The target is a DUF2958 domain-containing protein from Frankiaceae, possibly a single domain of it.

Target sequence: MAKIPDAARVALEHRLHTRHTARWPGLRTLTVRYRGDFAYLDATFTDEDDDAEPYPLCRLRYTGRSDLWGFAIYLDSNATYEDSFLPTGQPAGTPEQALDCACGLYLADPTAWIQ

Starting nanobody, numbered sequentially along the chain: QVQLVESGGGLVQAGGSLRLSCAASGNISEYYLVGWYRQTPGSQRELVATIFLNKGSDAGNTNYVDSVKGRFTISGDNAKNTVYLQMSSLKPEDTAVYYCNLFNIVVREGKIDRYWGQGTQVTVSS

Structure prediction before any mutation:
Amino acid sequence: MAKIPDAARVALEHRLHTRHTARWPGLRTLTVRYRGDFAYLDATFTDEDDDAEPYPLCRLRYTGRSDLWGFAIYLDSNATYEDSFLPTGQPAGTPEQALDCACGLYLADPTAWIQ
Amino acid sequence: QVQLVESGGGLVQAGGSLRLSCAASGNISEYYLVGWYRQTPGSQRELVATIFLNKGSDAGNTNYVDSVKGRFTISGDNAKNTVYLQMSSLKPEDTAVYYCNLFNIVVREGKIDRYWGQGTQVTVSS
């Protein structure tokens, strides 16, 4: 059974799609999958075929607050999610901070790492 | 695979300076992010500074945590595959094991990998 309340899911997805549109047009699609306390963010890139399968970006862990999520980046070499620090130096942050971190790495955009 | 080796640590009096080096070897990507982290016993690692680099330029985008701004400078040297942390005005609270971390980024394949070094001890005496 999902541990993330529906209200938190709605808030998360709204914030992520708003940030996607405003900051990360290099992602063609951004989708969220839920399992337990985790939300998994998957994406496709604008320079891929329309039928490309989404790539994993990161995993967010619900902390009991809709504005604070634990962050894990997907690492291709291990095919695993590993807890990581955000550019703020913290292991958890806002949906926007998490998306910026993951996209900054995957799209090699250094402006995601400017504070 | 990438290997990271930190060096330059040691014992220094408060107010002193040290330069840490993070030498990378192996298959380093066109784009990569290097961070310096530090850790004291019983605590989590904390970020100190990052530099976002590509092989086309030693001028990277830098970021610092508030506690080190104005005292520490991170820089890169692509010719040597090395990133430096110049530490000045050192304080006893800067005492820690310093680790470098590298993300290898392969943009068009949607792939990243992360590597850690083994750490170098910095001790700042009062």

All structures here were computed rather than measured, as was every verdict on whether an edit strengthened binding, weakened it or left it alone.

## Design 1: F52Y

The binder's Phe52, in CDR2, lay against target residues Ala108, Asp109, Pro110 and Trp113. With tyrosine there, the design was predicted to bind more weakly. Tyr52 hydrogen-bonded to the backbone of target Gly104 but lost Asp109, while binder Ile105 and Ile112 lost target Ala108 and Ile73, respectively. Accommodating the hydroxyl may have cost more in packing than the bond returned.

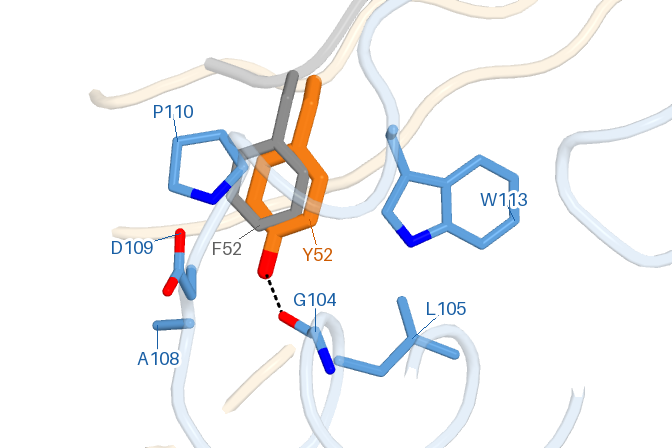
F52Y, with the old side chain in gray, the new one in orange, and target residues including Gly104, Ala108, Pro110 and Trp113 in blue. The close-ups each come from a single predicted structure, whose polar contacts are dashed; some don't hold up in repeat predictions, and the text doesn't count them.

## Design 2: K111R

Lys111, in the binder's CDR3, rested against target Asp76. Arginine left predicted affinity essentially unchanged, and the edit was not kept. Arg111 touched the same aspartate, though the binder lost contacts with Gln115 and Ser77 elsewhere. Either long, positive side chain seemed to suit this acidic neighbor.

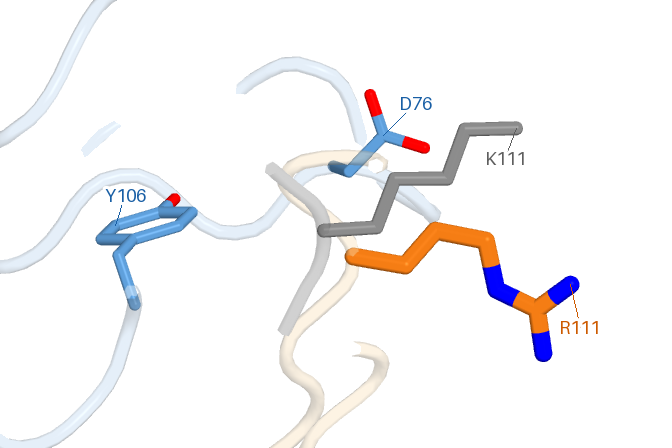
K111R beside target Asp76 and Tyr106.

## Design 3: F52L

Leucine replaced the binder's Phe52 on the target patch formed by Ala108, Asp109, Pro110 and Trp113. The modelled interaction got much weaker. Leu52 reached only Pro110, and CDR3 lost some contacts too. Although hydrophobic, leucine probably could not cover the surface that a flat ring did.

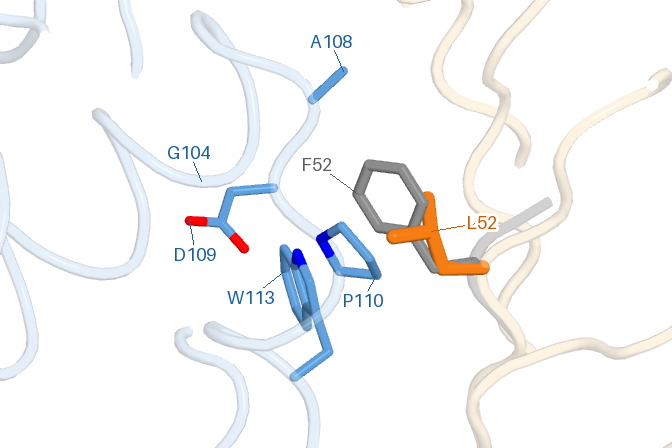
F52L near target Ala108, Asp109, Pro110 and Trp113.

## Design 4: F103V

The binder's Phe103, in CDR3, leaned on Leu105 in a target helix. The valine version came out far behind in the prediction. It could not be placed reliably on the target, so its contacts are unknown. The large ring may have been needed to cover Leu105 or to support CDR3 itself.

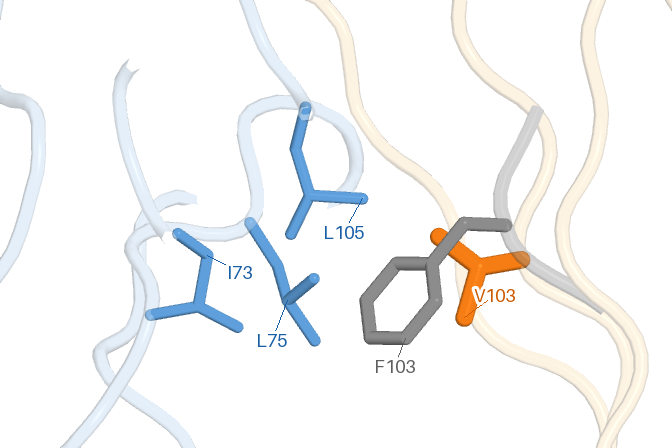
F103V with target Ile73, Leu75 and Leu105.

## Design 5: F52G

Glycine removed the side chain of binder Phe52, which had met target Ala108, Asp109, Pro110 and Trp113. Predicted affinity decreased sharply. No dependable binding arrangement emerged, plausibly because a broad nonpolar contact had gone and the loop had become more flexible.

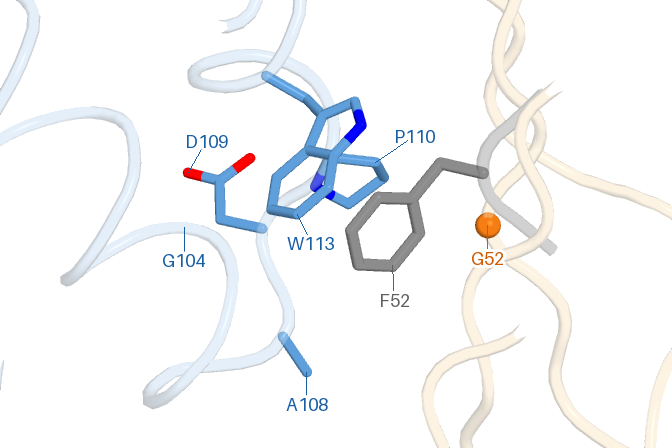
F52G at the target patch around Ala108, Pro110 and Trp113.

## Design 6: R114D

Arg114, in the binder's CDR3, formed a salt bridge with target Glu82, touched Leu75, and hydrogen-bonded to Ser84 and the Asp83 backbone. With its charge reversed, the design was predicted to bind about as well, and was not adopted. Asp114 gave up those interactions and sat near the like-charged Glu82, and binder Arg45 lost target Phe85. Meanwhile, binder Phe103 gained target Ile73, and binder Gly110 made a backbone hydrogen bond to target Tyr55. These gains may have compensated, or the arginine's bonds may have been worth little in competition with water.

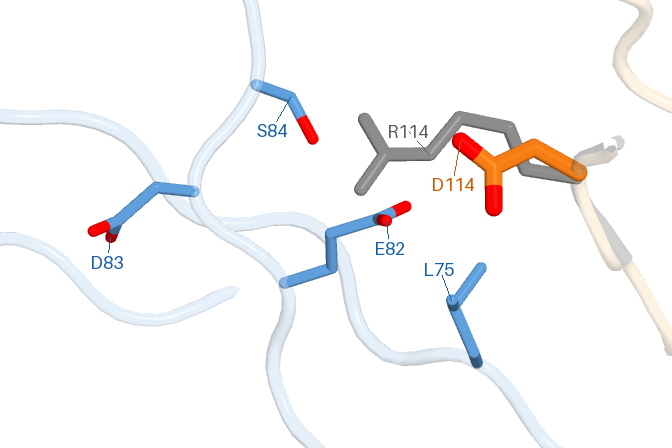
R114D among target Leu75, Glu82, Asp83 and Ser84.

## Design 7: D113N

The binder's Asp113, in CDR3, hydrogen-bonded to both the side chain and backbone of Ser77 in a target loop. Asparagine was predicted to bind worse. Asn113 still touched Ser77 but formed neither bond, and neighboring Arg114 lost its bond to the target's Asp83 backbone. A charged carboxylate is a stronger hydrogen-bond acceptor than an amide, which likely mattered here.

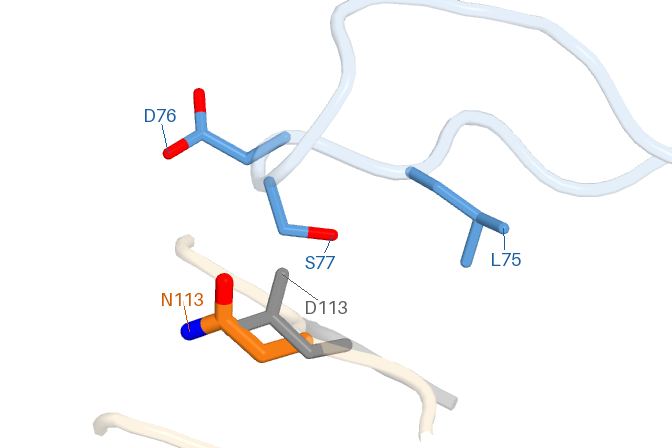
D113N next to target Leu75, Asp76 and Ser77.

## Design 8: F52V

Valine took the place of binder Phe52, whose ring lay across target Ala108, Asp109, Pro110 and Trp113. This design was predicted to bind far more weakly. Its position on the target was too uncertain to interpret, but a short, branched side chain presumably could not span the patch.

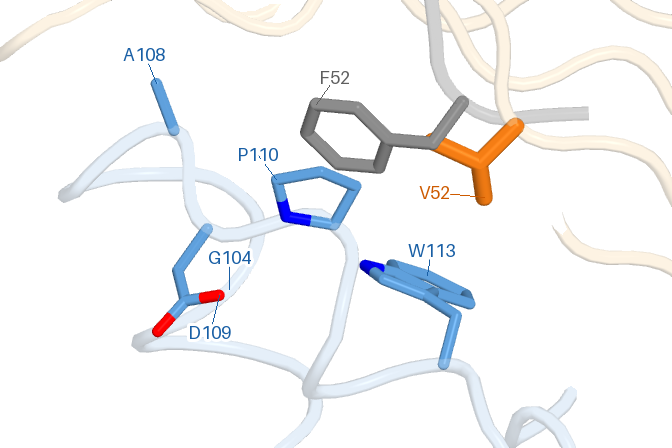
F52V with target Ala108, Asp109, Pro110 and Trp113.

## Design 9: I105V

Ile105, in the binder's CDR3, contacted the target's Leu105 and Ala108. Shortening it to valine made the modelled interaction weaker. Val105 held on to Leu105 but no longer met Ala108, suggesting that isoleucine's extra carbon supplied useful reach.

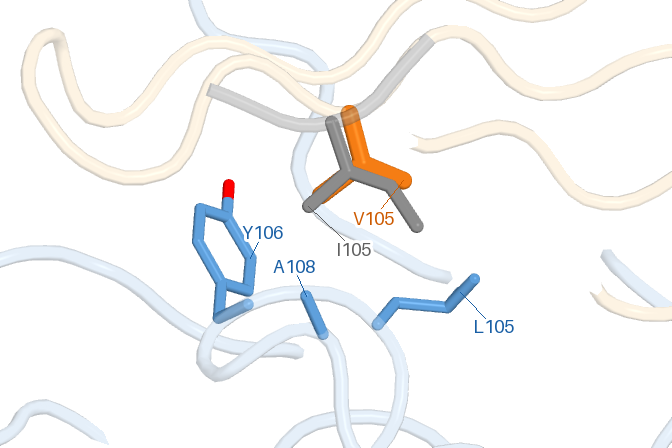
I105V facing target Leu105, Tyr106 and Ala108.

## Design 10: I112V

The binder's Ile112, in CDR3, sat among target Ile73, Leu75, Leu105 and Tyr106, with a backbone-to-backbone hydrogen bond to Asp76. Valine came out ahead in the prediction, making this the best design so far. Val112 kept the backbone bond, Leu105 and Tyr106, but lost Ile73 and Leu75. Those losses do not explain the gain, although a smaller side chain may have eased crowding.

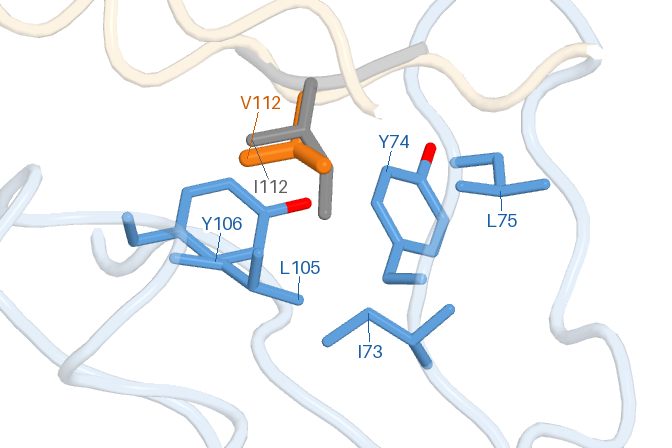
I112V among target Ile73, Leu75, Leu105 and Tyr106.

## Design 11: L33Y

With Val112 in place, the binder's Leu33, in CDR1, touched target Trp113. Predicted affinity decreased when it became tyrosine. Tyr33 reached both Trp113 and Leu105 of the target, but binder Phe52 lost Trp113. The added ring may have traded away its neighbor's packing for its own.

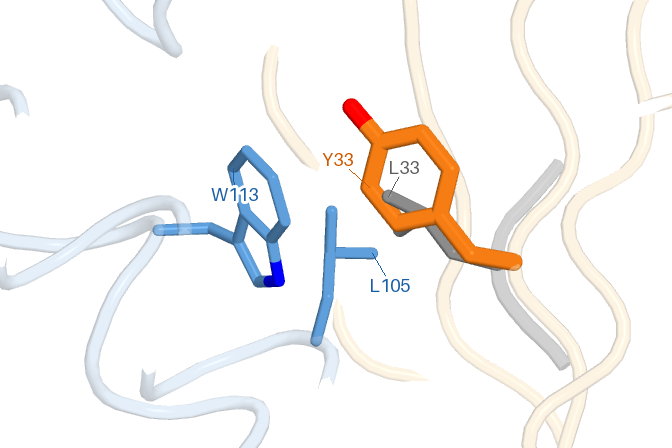
L33Y beside target Leu105 and Trp113.

## Design 12: V107L

Val107, in the binder's CDR3, touched target Ala108. The leucine version was predicted to bind more tightly and became the best design so far, carrying I112V+V107L. The new side chain met the target's own Leu107 instead of Ala108. Its extra length probably let it reach a larger hydrophobic partner.

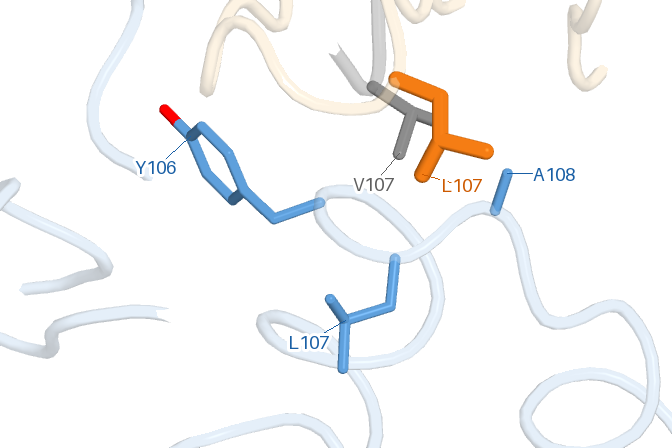
V107L near target Tyr106, Leu107 and Ala108.

## Design 13: Y31K

The binder's Tyr31, in CDR1, lay against target Ala108. Lysine came out behind in the prediction. Lys31 still touched Ala108, while the binder's framework gained target Pro87 and lost Gln115. A flexible, charged chain may have covered the small nonpolar alanine less well than a ring.

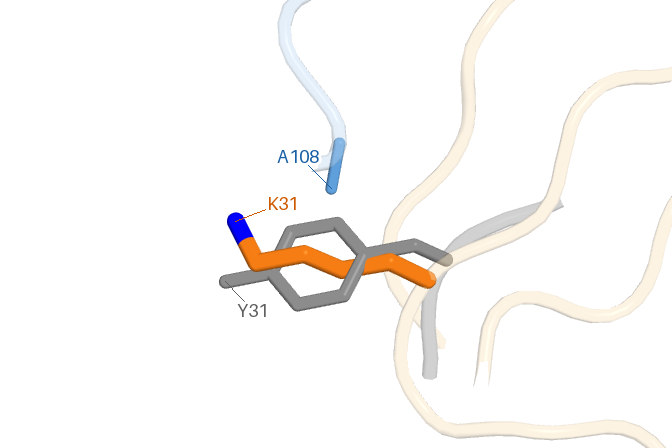
Y31K beside target Ala108.

## Design 14: Y31M

Methionine was next to replace binder Tyr31 against target Ala108. The design was predicted to bind worse. Met31 preserved that contact, so the contacts alone offer no explanation. Since both lysine and uncharged methionine fell short, the ring's rigidity or breadth may have been what counted.

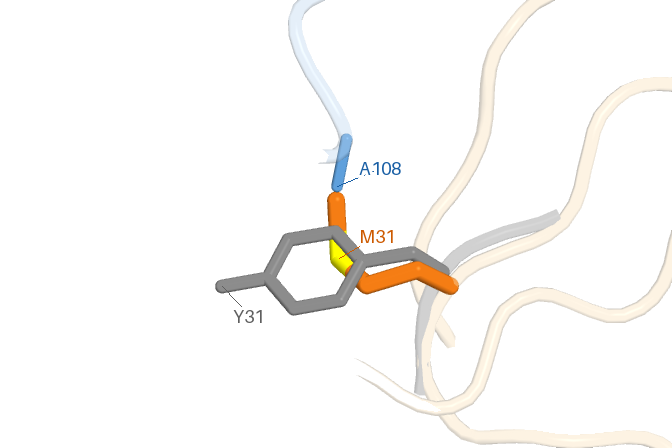
Y31M next to target Ala108.

## Design 15: G110R

Gly110, in the binder's CDR3, only grazed target Tyr55 and Tyr106. With arginine there, predicted affinity increased, and I112V+V107L+G110R became the best design so far. Arg110 lay against Phe45 and Tyr55 on the target's strands and formed salt bridges with Asp47 and Glu48 in a loop, though binder Thr50 lost target Trp113. Arginine likely suited the site because it offered both a long surface for the rings and a positive tip for the acids.

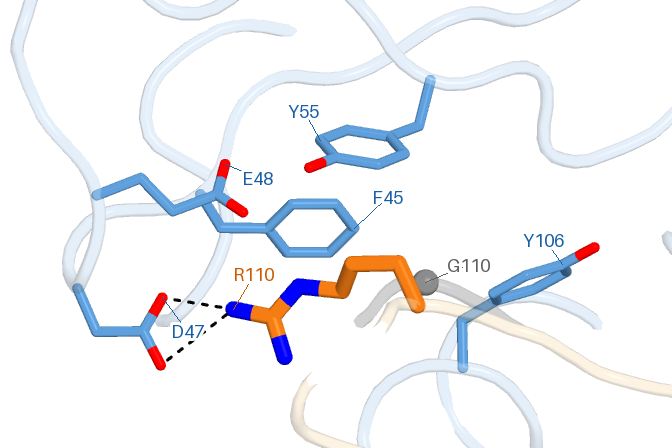
G110R with target Phe45, Asp47, Glu48 and Tyr55.

## Design 16: I105A

Binder Ile105, still touching target Leu105 and Ala108, was trimmed to alanine. The modelled interaction became far weaker. Ala105 scarcely reached Leu105, and binder Asp113 and Arg114 lost hydrogen bonds to the target's Asp76 backbone and Ser84, respectively. New contacts from binder Leu33, Phe52 and Arg110 evidently did not compensate. Together with the valine result, this suggested that the penalty grew as the side chain shrank.

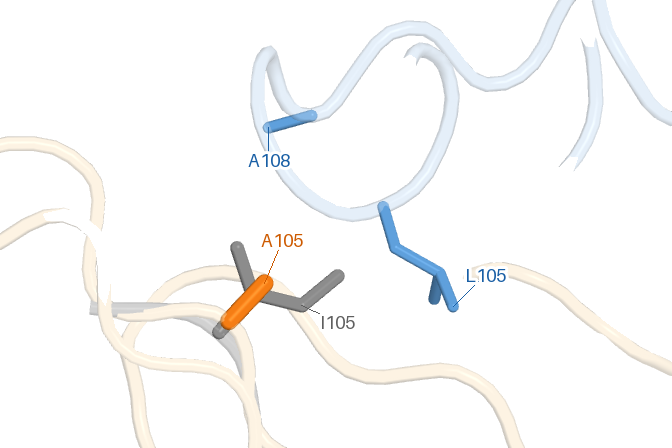
I105A facing target Leu105 and Ala108.

## Design 17: F52G

Glycine was tried again at binder position 52, where phenylalanine now touched target Ala108 and Pro110. The design was predicted to bind more weakly than the best design so far. Gly52 merely brushed Pro110, and binder Asp113 lost its bond to the target's Asp76 backbone, although binder Leu33 and Asn63 found new contacts. The penalty was smaller than in design 5, perhaps because the ring now covered less and the altered CDR3 carried more of the interface.

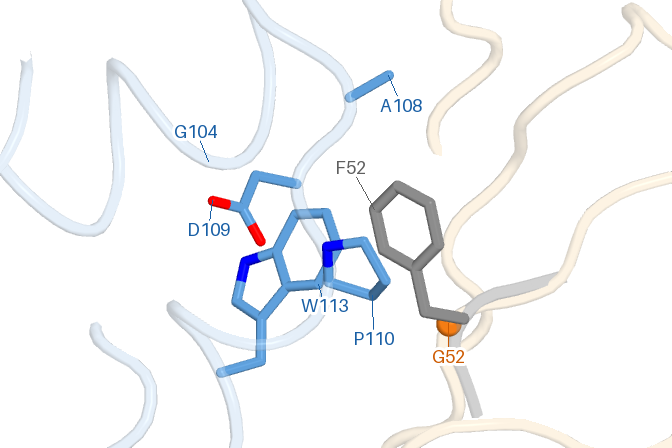
F52G near target Ala108, Pro110 and Trp113.

## What the target wants from a binder

The best design overall was design 15, with I112V+V107L+G110R, and it was predicted to bind far more tightly than the starting nanobody.

Final sequence: QVQLVESGGGLVQAGGSLRLSCAASGNISEYYLVGWYRQTPGSQRELVATIFLNKGSDAGNTNYVDSVKGRFTISGDNAKNTVYLQMSSLKPEDTAVYYCNLFNIVLRERKVDRYWGQGTQVTVSS

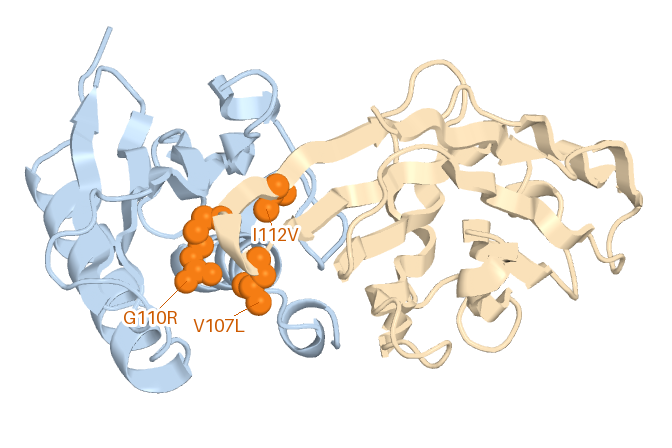
The final complex, with the target in pale blue, the binder in pale orange and the side chains changed from the start as orange spheres.

The predictions favored well-fitted hydrophobic cover over the target's surface from Leu105 to Trp113. On the binder, that meant phenylalanine at 52 and 103, isoleucine at 105 and tyrosine at 31. Size preferences were local: leucine beat valine at 107, valine beat isoleucine at 112, and leucine beat tyrosine at 33. Framework residues Tyr37, Arg45 and Trp116 also met target Phe85 in the final model, but were never varied.

Among polar positions, the predictions favored binder Arg110 toward target Phe45, Tyr55, Asp47 and Glu48, and binder Asp113 as a hydrogen-bond acceptor for target Ser77. Position 111 accepted lysine or arginine, and 114 tolerated even a charge reversal.

The modelled results argued against shrinking binder positions 52, 103 or 105, adding a hydroxyl to Phe52, giving position 31 a flexible chain, or swapping Asp113 for its amide. An extra contact or hydrogen bond was no guarantee of tighter predicted binding, particularly when packing was lost elsewhere.